Much of this site on a zinc finger CHC2-type domain-containing protein, from a marine sediment metagenome, is chemically mixed. Leucine, valine and methionine side chains lie among charged residues and polar backbone groups. A binder has to cover the greasy patches while replacing the hydrogen bonds that the polar groups give up when water leaves.

Target sequence: MLAMERSHEGRSTGASSAVYPPGEAPNGRGTERERQNMPGVDFSVLRREITMQQVLDLLDFQATSHSGDQLHGPCPVHGSTSAGSRVFSVNLSRGRYYCHKCESQGNQLELWSAVRDLPLYDAAVDLCGMLGREVPWIEQW

Starting binder, a 114-residue nanobody (VHH): QVQLVESGGGLVQAEGSLRLSCLVSGDYSSNDIMGWYRQAPGKQREFVARILTRTKINYADSVRGRFTISKDNSKKTLYLQMGSLQPEDTAVYYCRLTGPPTYWGQGTQVTVSS

The two are predicted to dock like this:
Amino acid sequence: MLAMERSHEGRSTGASSAVYPPGEAPNGRGTERERQNMPGVDFSVLRREITMQQVLDLLDFQATSHSGDQLHGPCPVHGSTSAGSRVFSVNLSRGRYYCHKCESQGNQLELWSAVRDLPLYDAAVDLCGMLGREVPWIEQW
Amino acid sequence: QVQLVESGGGLVQAEGSLRLSCLVSGDYSSNDIMGWYRQAPGKQREFVARILTRTKINYADSVRGRFTISKDNSKKTLYLQMGSLQPEDTAVYYCRLTGPPTYWGQGTQVTVSS
């Protein structure tokens, strides 16, 4: 989204269906107003359909130990890797990780956000691109 | 399609330096994750270095401080500047581009003699 000023001038062109926006008044903060026009992302779909294993595969994570769904290995977040490191702990069934050194933690989307140094919204879009998947946009109205 | 071609390998004495290059042909995004891996004979491929963002770089601990990864988007080329080389760095070095799908180069041999 780019020359957005011109798109907001468009009358209900392209979308001829009877979808009408609500009569919402801005709350007076410019940056928050600019963000109100961004499409939403369905994070519940992403958490369900993108697994921790897929994210770990993108990062070429090499576990140093396994116990069922619990893996340990080098942390991809703070970037220091050594053979045999076990500071990064991840549970595949719960989809949660924790690093004992940098204390980063979260689900698979938060892992990608931390690794790519992106806000969660941007990380979700970026991750979809890296996996070759469409972003599950939430349409307004 | 994307193709990756590594170059710059060779024979070098211990404590020497080499610069590896990986030329990308085809579709290329400056946001793609690119990196270097290496595999010594009879061993598993191991991670060496990768660029995760324009400013975030990971290094294997065994090469931190000795190797520098960089890229030049205008030339579609990834570099690995290797300094203070030791015999343990002897391996085939592979360039990797992560995306849908992941691409690997054919590799370039680096041999470090005592």

All structures here are computed, so read every effect on binding as a prediction rather than a measurement. Residues are numbered sequentially along each chain, not by an antibody scheme.

In the starting model, all three binding loops take part. The binder's CDR1 meets target Trp112, Arg116 and Met130, CDR2 reaches target Leu59, Val77 and Ala114 through Arg116, and CDR3 rests against target Leu58 and Met130 through Gly132. The binder's framework adds contacts from Tyr37 and Arg45 to target Asp60, and from Asp61 to target Thr81 and Ser82. Each design is built on the running best, initially this nanobody, and compared with it.

## Design 1: R50N/T53R/N58Y

After R50N/T53R/N58Y in CDR2, the binder is predicted to bind far more loosely. Beforehand, its Arg50 hydrogen-bonds to the backbone of target Leu59, Thr53 rests on target Arg116, and Asn58 grazes target Pro76 and Gly79.

The variant cannot be placed reliably, so its contacts are unknown. Asparagine may be too short to replace Arg50, and a new arginine beside target Arg116 may be repelled. The starting design remains the running best.

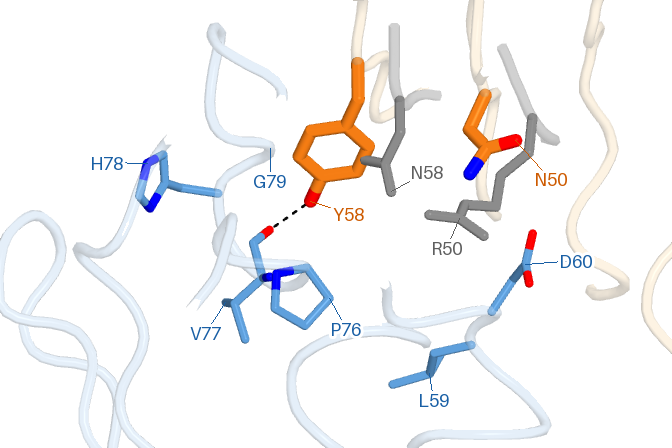
N58Y and R50N near target Leu59, Asp60, Pro76 and Gly79, with old side chains in gray, new ones in orange and target residues in blue. Each close-up shows one of several predicted models, with close polar atoms joined by dashes; the description keeps to bonds found in a majority of the models.

## Design 2: T53I/K56R/R96L

The predicted effect of T53I/K56R/R96L on binding is strongly detrimental. In the running best, binder Lys56 hydrogen-bonds to the backbone of target Val77, Ala114 and Val115, Thr53 contacts target Arg116, and Arg96 in CDR3 lightly touches target Asp57, Leu58 and Asp60.

No dependable complex emerges. Arginine's broad tip may not fit where lysine's compact one does, and Leu96 removes a positive charge near two target acids. None of the three is kept.

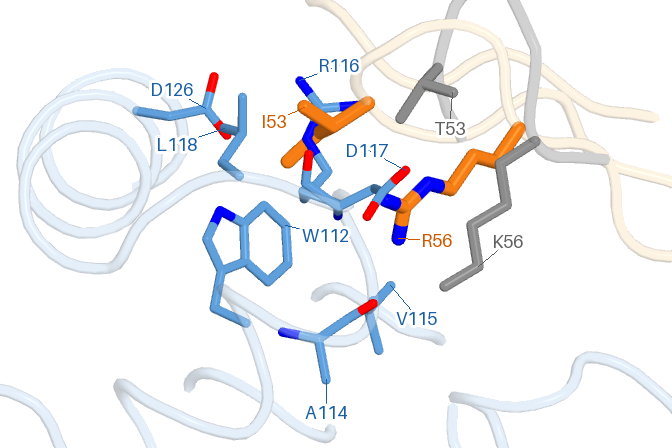
K56R and T53I, laid onto the earlier design's pose, beside target Ala114, Val115 and Arg116.

## Design 3: L52I/T53S/P100V

In a word, the prediction for L52I/T53S/P100V is better. Binder Ile52 keeps leucine's contact with target Val115 and its backbone hydrogen bond to target Arg116, and also reaches target Leu59. Ser53 still lies against target Arg116.

In CDR3, Pro100 lay against target Met130, Leu131 and Gly132. Val100 retains the Leu131 contact and forms a backbone-to-backbone hydrogen bond with Met130, perhaps because valine has the amide hydrogen that proline lacks. Binder Arg50 also gains a salt bridge to target Asp60. The credit cannot be divided, and all three substitutions are carried forward.

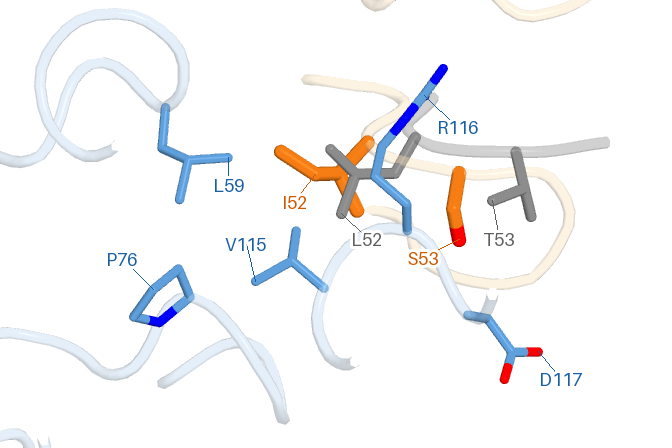
L52I and T53S with target Leu59, Val115 and Arg116.

## Design 4: Y59W

Y59W in CDR2 is predicted to favor binding to the target. Binder Tyr59 only brushes target Thr81, whereas Trp59 makes a backbone hydrogen bond to it. Binder Asp61 gains a hydrogen bond to the same threonine, although the salt bridge from Arg50 to target Asp60 is lost.

The larger ring may help indirectly, by settling this stretch of the binder against the target loop. Trp59 joins the running best.

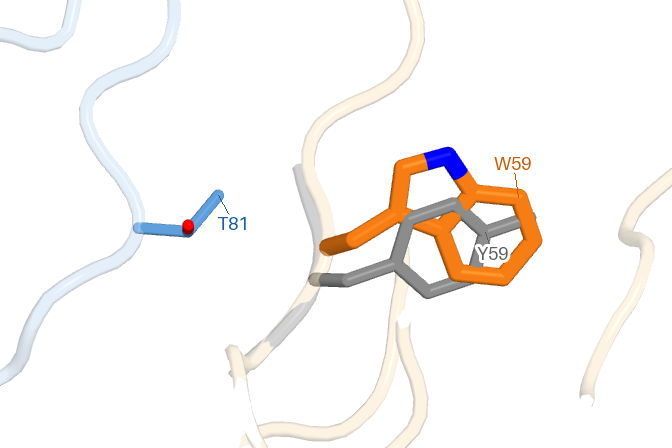
Y59W beside target Thr81.

## Design 5: N31H/N58A/G99E

After N31H/N58A/G99E, much weaker binding is expected. Originally, Asn31 in CDR1 makes a backbone hydrogen bond to target Arg116, Asn58 skims target Gly79, and Gly99 in CDR3 skims target Leu58 and Met130.

The variant has no trustworthy placement. One plausible cause is that glutamate brings bulk and charge beside two hydrophobic side chains while removing glycine's flexibility. The running best stands.

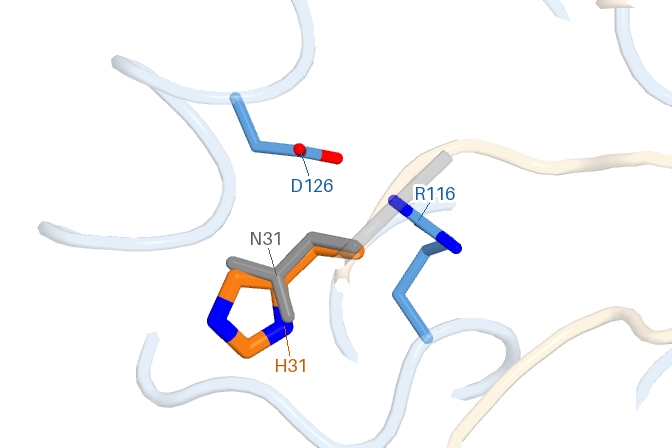
N31H near target Arg116 and Asp126.

## Design 6: D32S/K56G/R96E

The computed effect of D32S/K56G/R96E is severely detrimental, and the binder's position becomes uncertain. Its Asp32 had only a glancing contact with target Met130, but glycine at 56 removes the side chain that bonds to the backbone of target Val77 and Ala114. Glu96 also puts negative charge near target Asp57 and Asp60. Either could explain the loss, and the design is dropped.

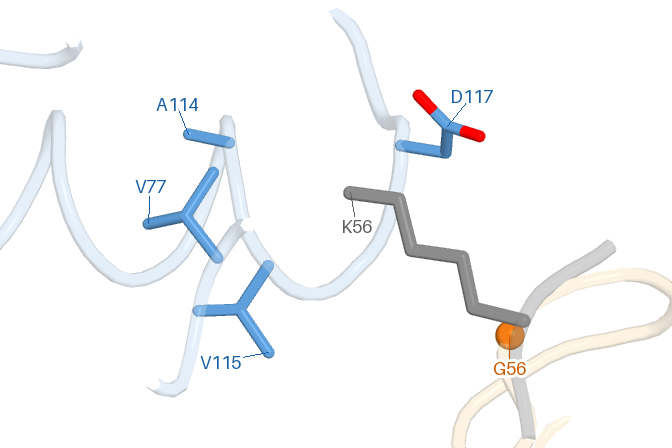
K56G, laid onto the earlier design's pose, with target Val77, Ala114, Val115 and Asp117.

## Design 7: T98R

Summed up briefly, the prediction for T98R is much worse. Binder Thr98 in CDR3 sits against target Leu58. Arg98 keeps that contact and adds hydrogen bonds to the backbone of target Asp57 and Leu58.

Elsewhere, however, binder Tyr37 loses its packing against target Asp60, as does binder Asp61 against target Thr81. Accommodating the long side chain may disturb the framework in this background, so new local bonds need not mean a better interface. Thr98 stays.

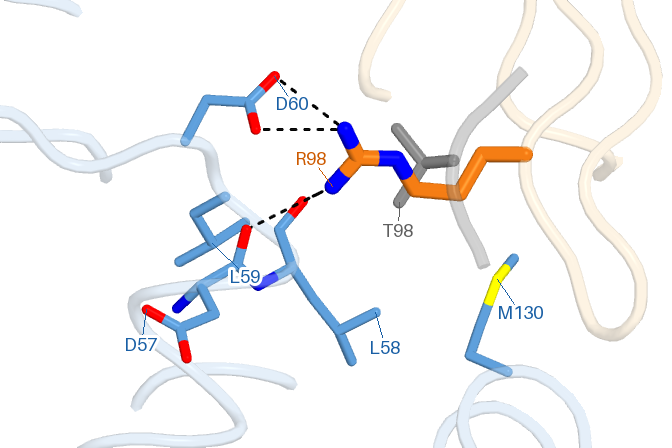
T98R with target Asp57, Leu58, Asp60 and Met130.

## Design 8: N31D/R96H/G99E

N31D/R96H/G99E, spanning CDR1 and CDR3, is predicted to strongly disfavor binding. Without a reliable complex, the fate of the backbone bond from binder position 31 to target Arg116 is unknown.

All three substitutions make the binder more negative. His96 largely gives up the charge near target Asp57 and Asp60, and Glu99 again replaces a glycine beside target Leu58 and Met130. Both are reasonable suspects, and nothing is carried forward.

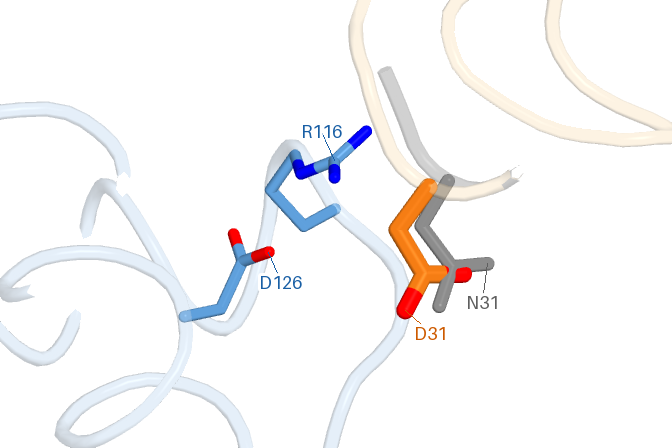
N31D, laid onto the earlier design's pose, near target Arg116 and Asp126.

## Design 9: V100P

After V100P, which restores the starting residue, the binder is predicted to bind more loosely. Pro100 contacts target Met130, Leu131 and Gly132, and binder Thr98 regains contact with target Met130, but valine's backbone hydrogen bond to that methionine disappears. In this setting, the bond seems worth more than the extra packing. The running best keeps Val100.

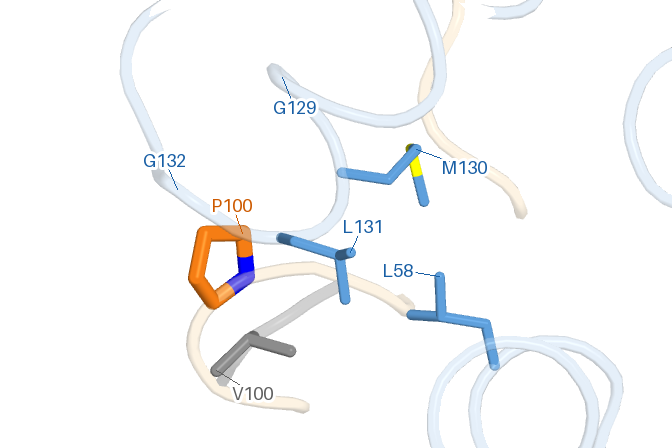
V100P beside target Met130, Leu131 and Gly132.

## Design 10: N31T

The modelled effect of N31T on binding is about neutral. Binder Thr31 makes the same backbone hydrogen bond to target Arg116 as asparagine does. A bond made through the main chain can survive a side-chain swap, which probably explains the tolerance. Asn31 is retained.

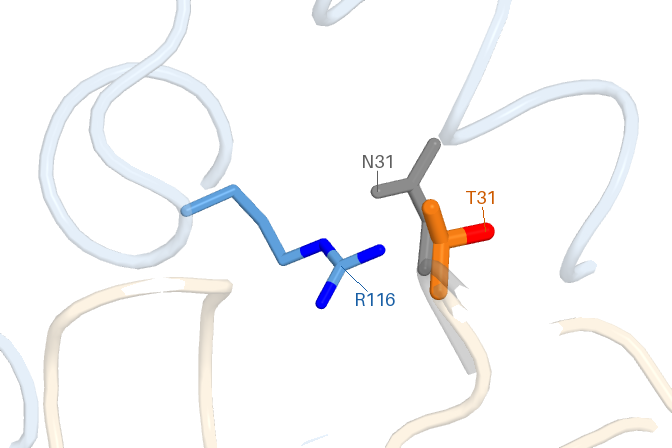
N31T beside target Arg116.

## Design 11: I52M

In one word, the forecast for I52M is worse. Binder Met52 preserves both the packing against target Val115 and the backbone hydrogen bond to target Arg116, but neighboring Ser53 loses its contact with that arginine. Branched isoleucine may hold this part of CDR2 in shape better than flexible methionine does. Ile52 stays.

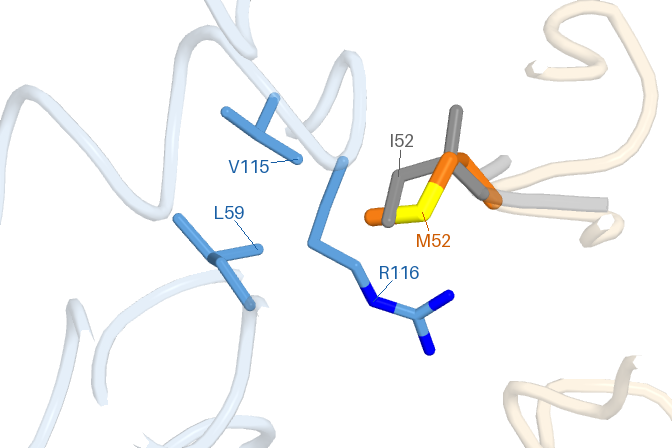
I52M with target Leu59, Val115 and Arg116.

## Design 12: N31Y/I52E/R96D

N31Y/I52E/R96D, touching all three loops, heavily disfavors binding in the model, and the binder adopts a different pose. Positions 31 and 52 both lose their backbone bonds to target Arg116. Tyr31 instead packs against and hydrogen-bonds to target Gln70, Glu52 only grazes target Arg86 and Val87, and Asp96 finds no lasting partner.

A charge in place of the hydrophobic contact with target Val115, together with an acid near target Asp57 and Asp60, may make the original site untenable. The design is set aside.

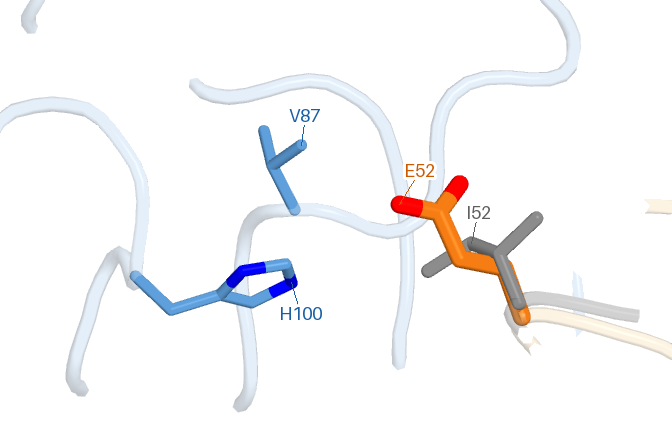
I52E, with the old binder laid onto the new pose, near target Val87 and His100.

## Design 13: I57T/T98R/V100P

After I57T/T98R/V100P, the binder is expected to bind far more loosely. Position 57 in CDR2 makes no consistent target contact before or after. Arg98 keeps the packing against target Leu58 and adds a bond to its backbone, but Pro100 merely brushes target Gly129, giving up valine's hold on target Met130 and Leu131.

Binder Arg50 and Arg96 both gain salt bridges to target Asp60, while binder Asp61 loses its hydrogen bond and packing with target Thr81. The losses apparently outweigh the gains, and the running best is unchanged.

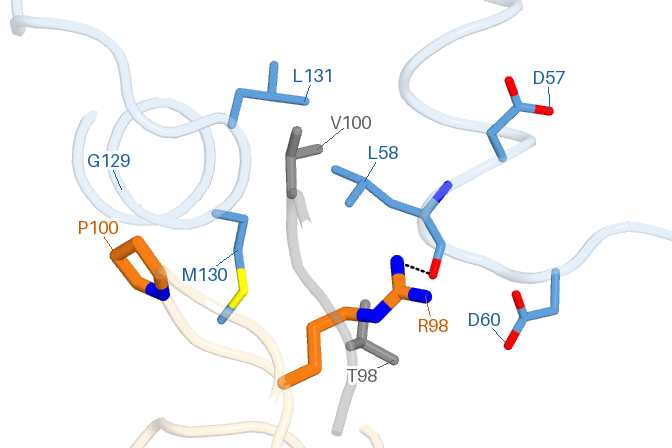
T98R and V100P with target Leu58, Asp60, Gly129 and Met130.

## Design 14: N31L

The predicted effect of N31L is essentially neutral. Binder Leu31 keeps the backbone hydrogen bond to target Arg116, and the loss of the bond from binder Asp61 to target Thr81 carries no evident cost. As with threonine, the main chain seems to do the work here. The running best keeps Asn31.

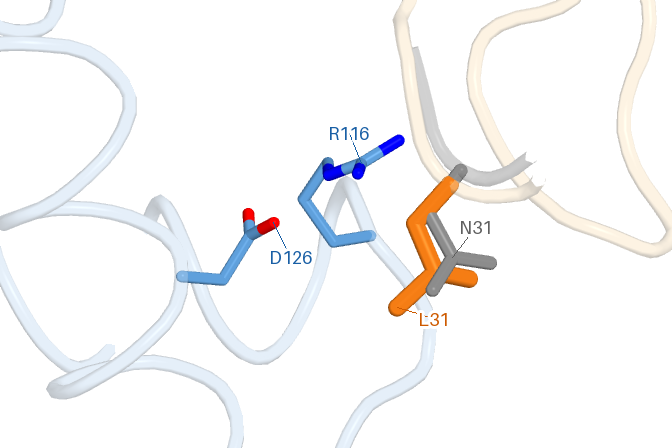
N31L near target Arg116 and Asp126.

## Design 15: D32Y/T98R/V100P

Put in a word, the prediction for D32Y/T98R/V100P is better. Tyr32 in CDR1, like the aspartate it replaces, only grazes target Met130. Arg98 stays against target Leu58 and bonds to the backbone of target Asp57 and Leu58. Pro100 gives up valine's backbone bond but lies against target Met130 and Gly132. Binder Arg50 and Arg96 gain salt bridges to target Asp60, while binder Ile33 and Tyr37 lose packing against target Trp112 and Asp60, respectively.

T98R and V100P are each predicted to hurt alone, and also together alongside I57T. That points to D32Y as an enabling partner, although design 13 differs at position 57 too, and tyrosine's slight contact does not explain the effect. All three substitutions enter the running best.

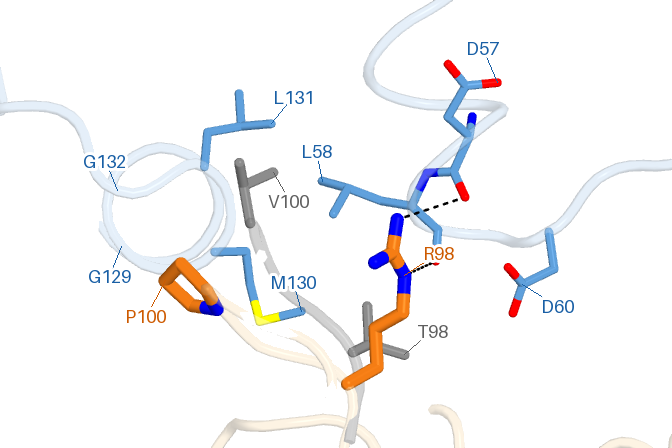
V100P and T98R with target Asp57, Leu58, Asp60, Met130 and Gly132.

## Design 16: Y32F/R50Y/R98K

Y32F/R50Y/R98K within the binding loops is computed to sharply disfavor binding. Phe32 has no persistent target contact. Tyr50 keeps the bond to the backbone of target Leu59 and rests against target Leu59 and Asp60, but cannot form arginine's salt bridge. Lys98 pairs with target Asp60, touches target Met130 and keeps the backbone bond to target Leu58, while losing the one to target Asp57.

Binder Ile52 gains packing against target Leu59 and Arg116, and Ser53 a hydrogen bond to target Asp117. The contacts therefore do not readily explain so large a drop, though the two arginines may suit this acidic patch better than their replacements. The design is not kept.

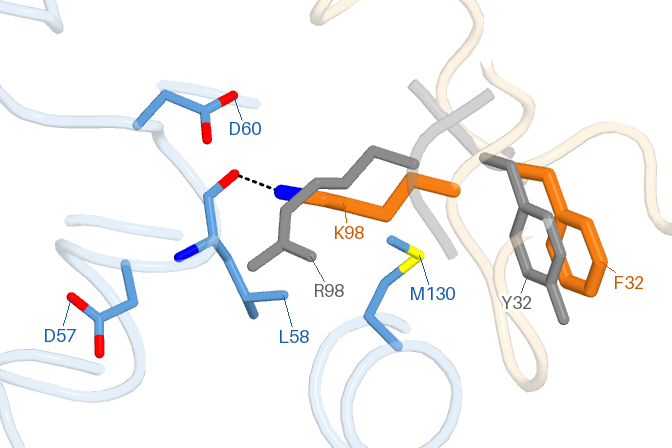
R98K and Y32F with target Asp57, Leu58, Asp60 and Met130.

## What this target wants

Design 15 is the best overall and is predicted to bind far better than the starting nanobody. It carries D32Y/L52I/T53S/Y59W/T98R, with position 100 back at proline.

Final sequence: QVQLVESGGGLVQAEGSLRLSCLVSGDYSSNYIMGWYRQAPGKQREFVARIISRTKINWADSVRGRFTISKDNSKKTLYLQMGSLQPEDTAVYYCRLRGPPTYWGQGTQVTVSS

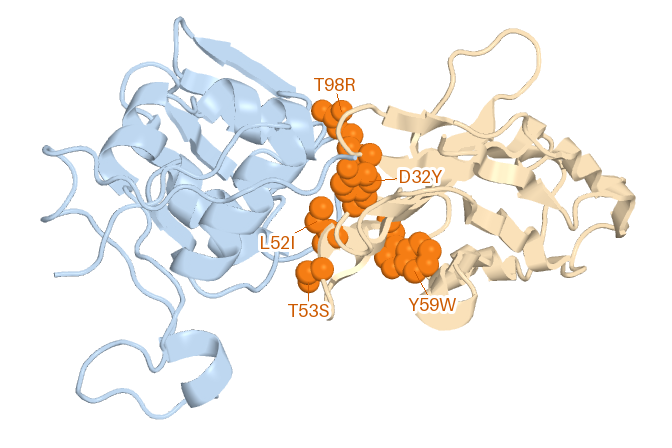
The final complex, with the target in pale blue, the binder in pale orange and side chains that differ from the start as orange spheres.

The predictions favor positive, hydrogen-bonding side chains facing the target's acids and exposed backbone. In the confidently modelled final interface, binder Arg50, Arg96 and Arg98 engage target Asp57 through Asp60, helped by Tyr37. Binder Lys56 bonds to the backbone of target Val77 and Ala114, while binder Arg54 and Thr55 meet target Asp117.

They also favor compact hydrophobic residues on the greasy patches: binder Ile52 on target Val115, and binder Ile33 and Pro100 on target Met130. Tryptophan is preferred to tyrosine at binder position 59, while position 31 accepts asparagine, threonine or leucine. Positions 32, 98 and 100 are best chosen together, since Val100 beats proline alongside Asp32 and Thr98, and Arg98 pays off only in the design that also brings Tyr32 and Pro100.

The predictions argue against methionine at binder position 52. They also discourage acids at 52, 96 or 99 and replacing Arg50, Lys56 or Arg96, although those warnings rest on designs with several substitutions at once.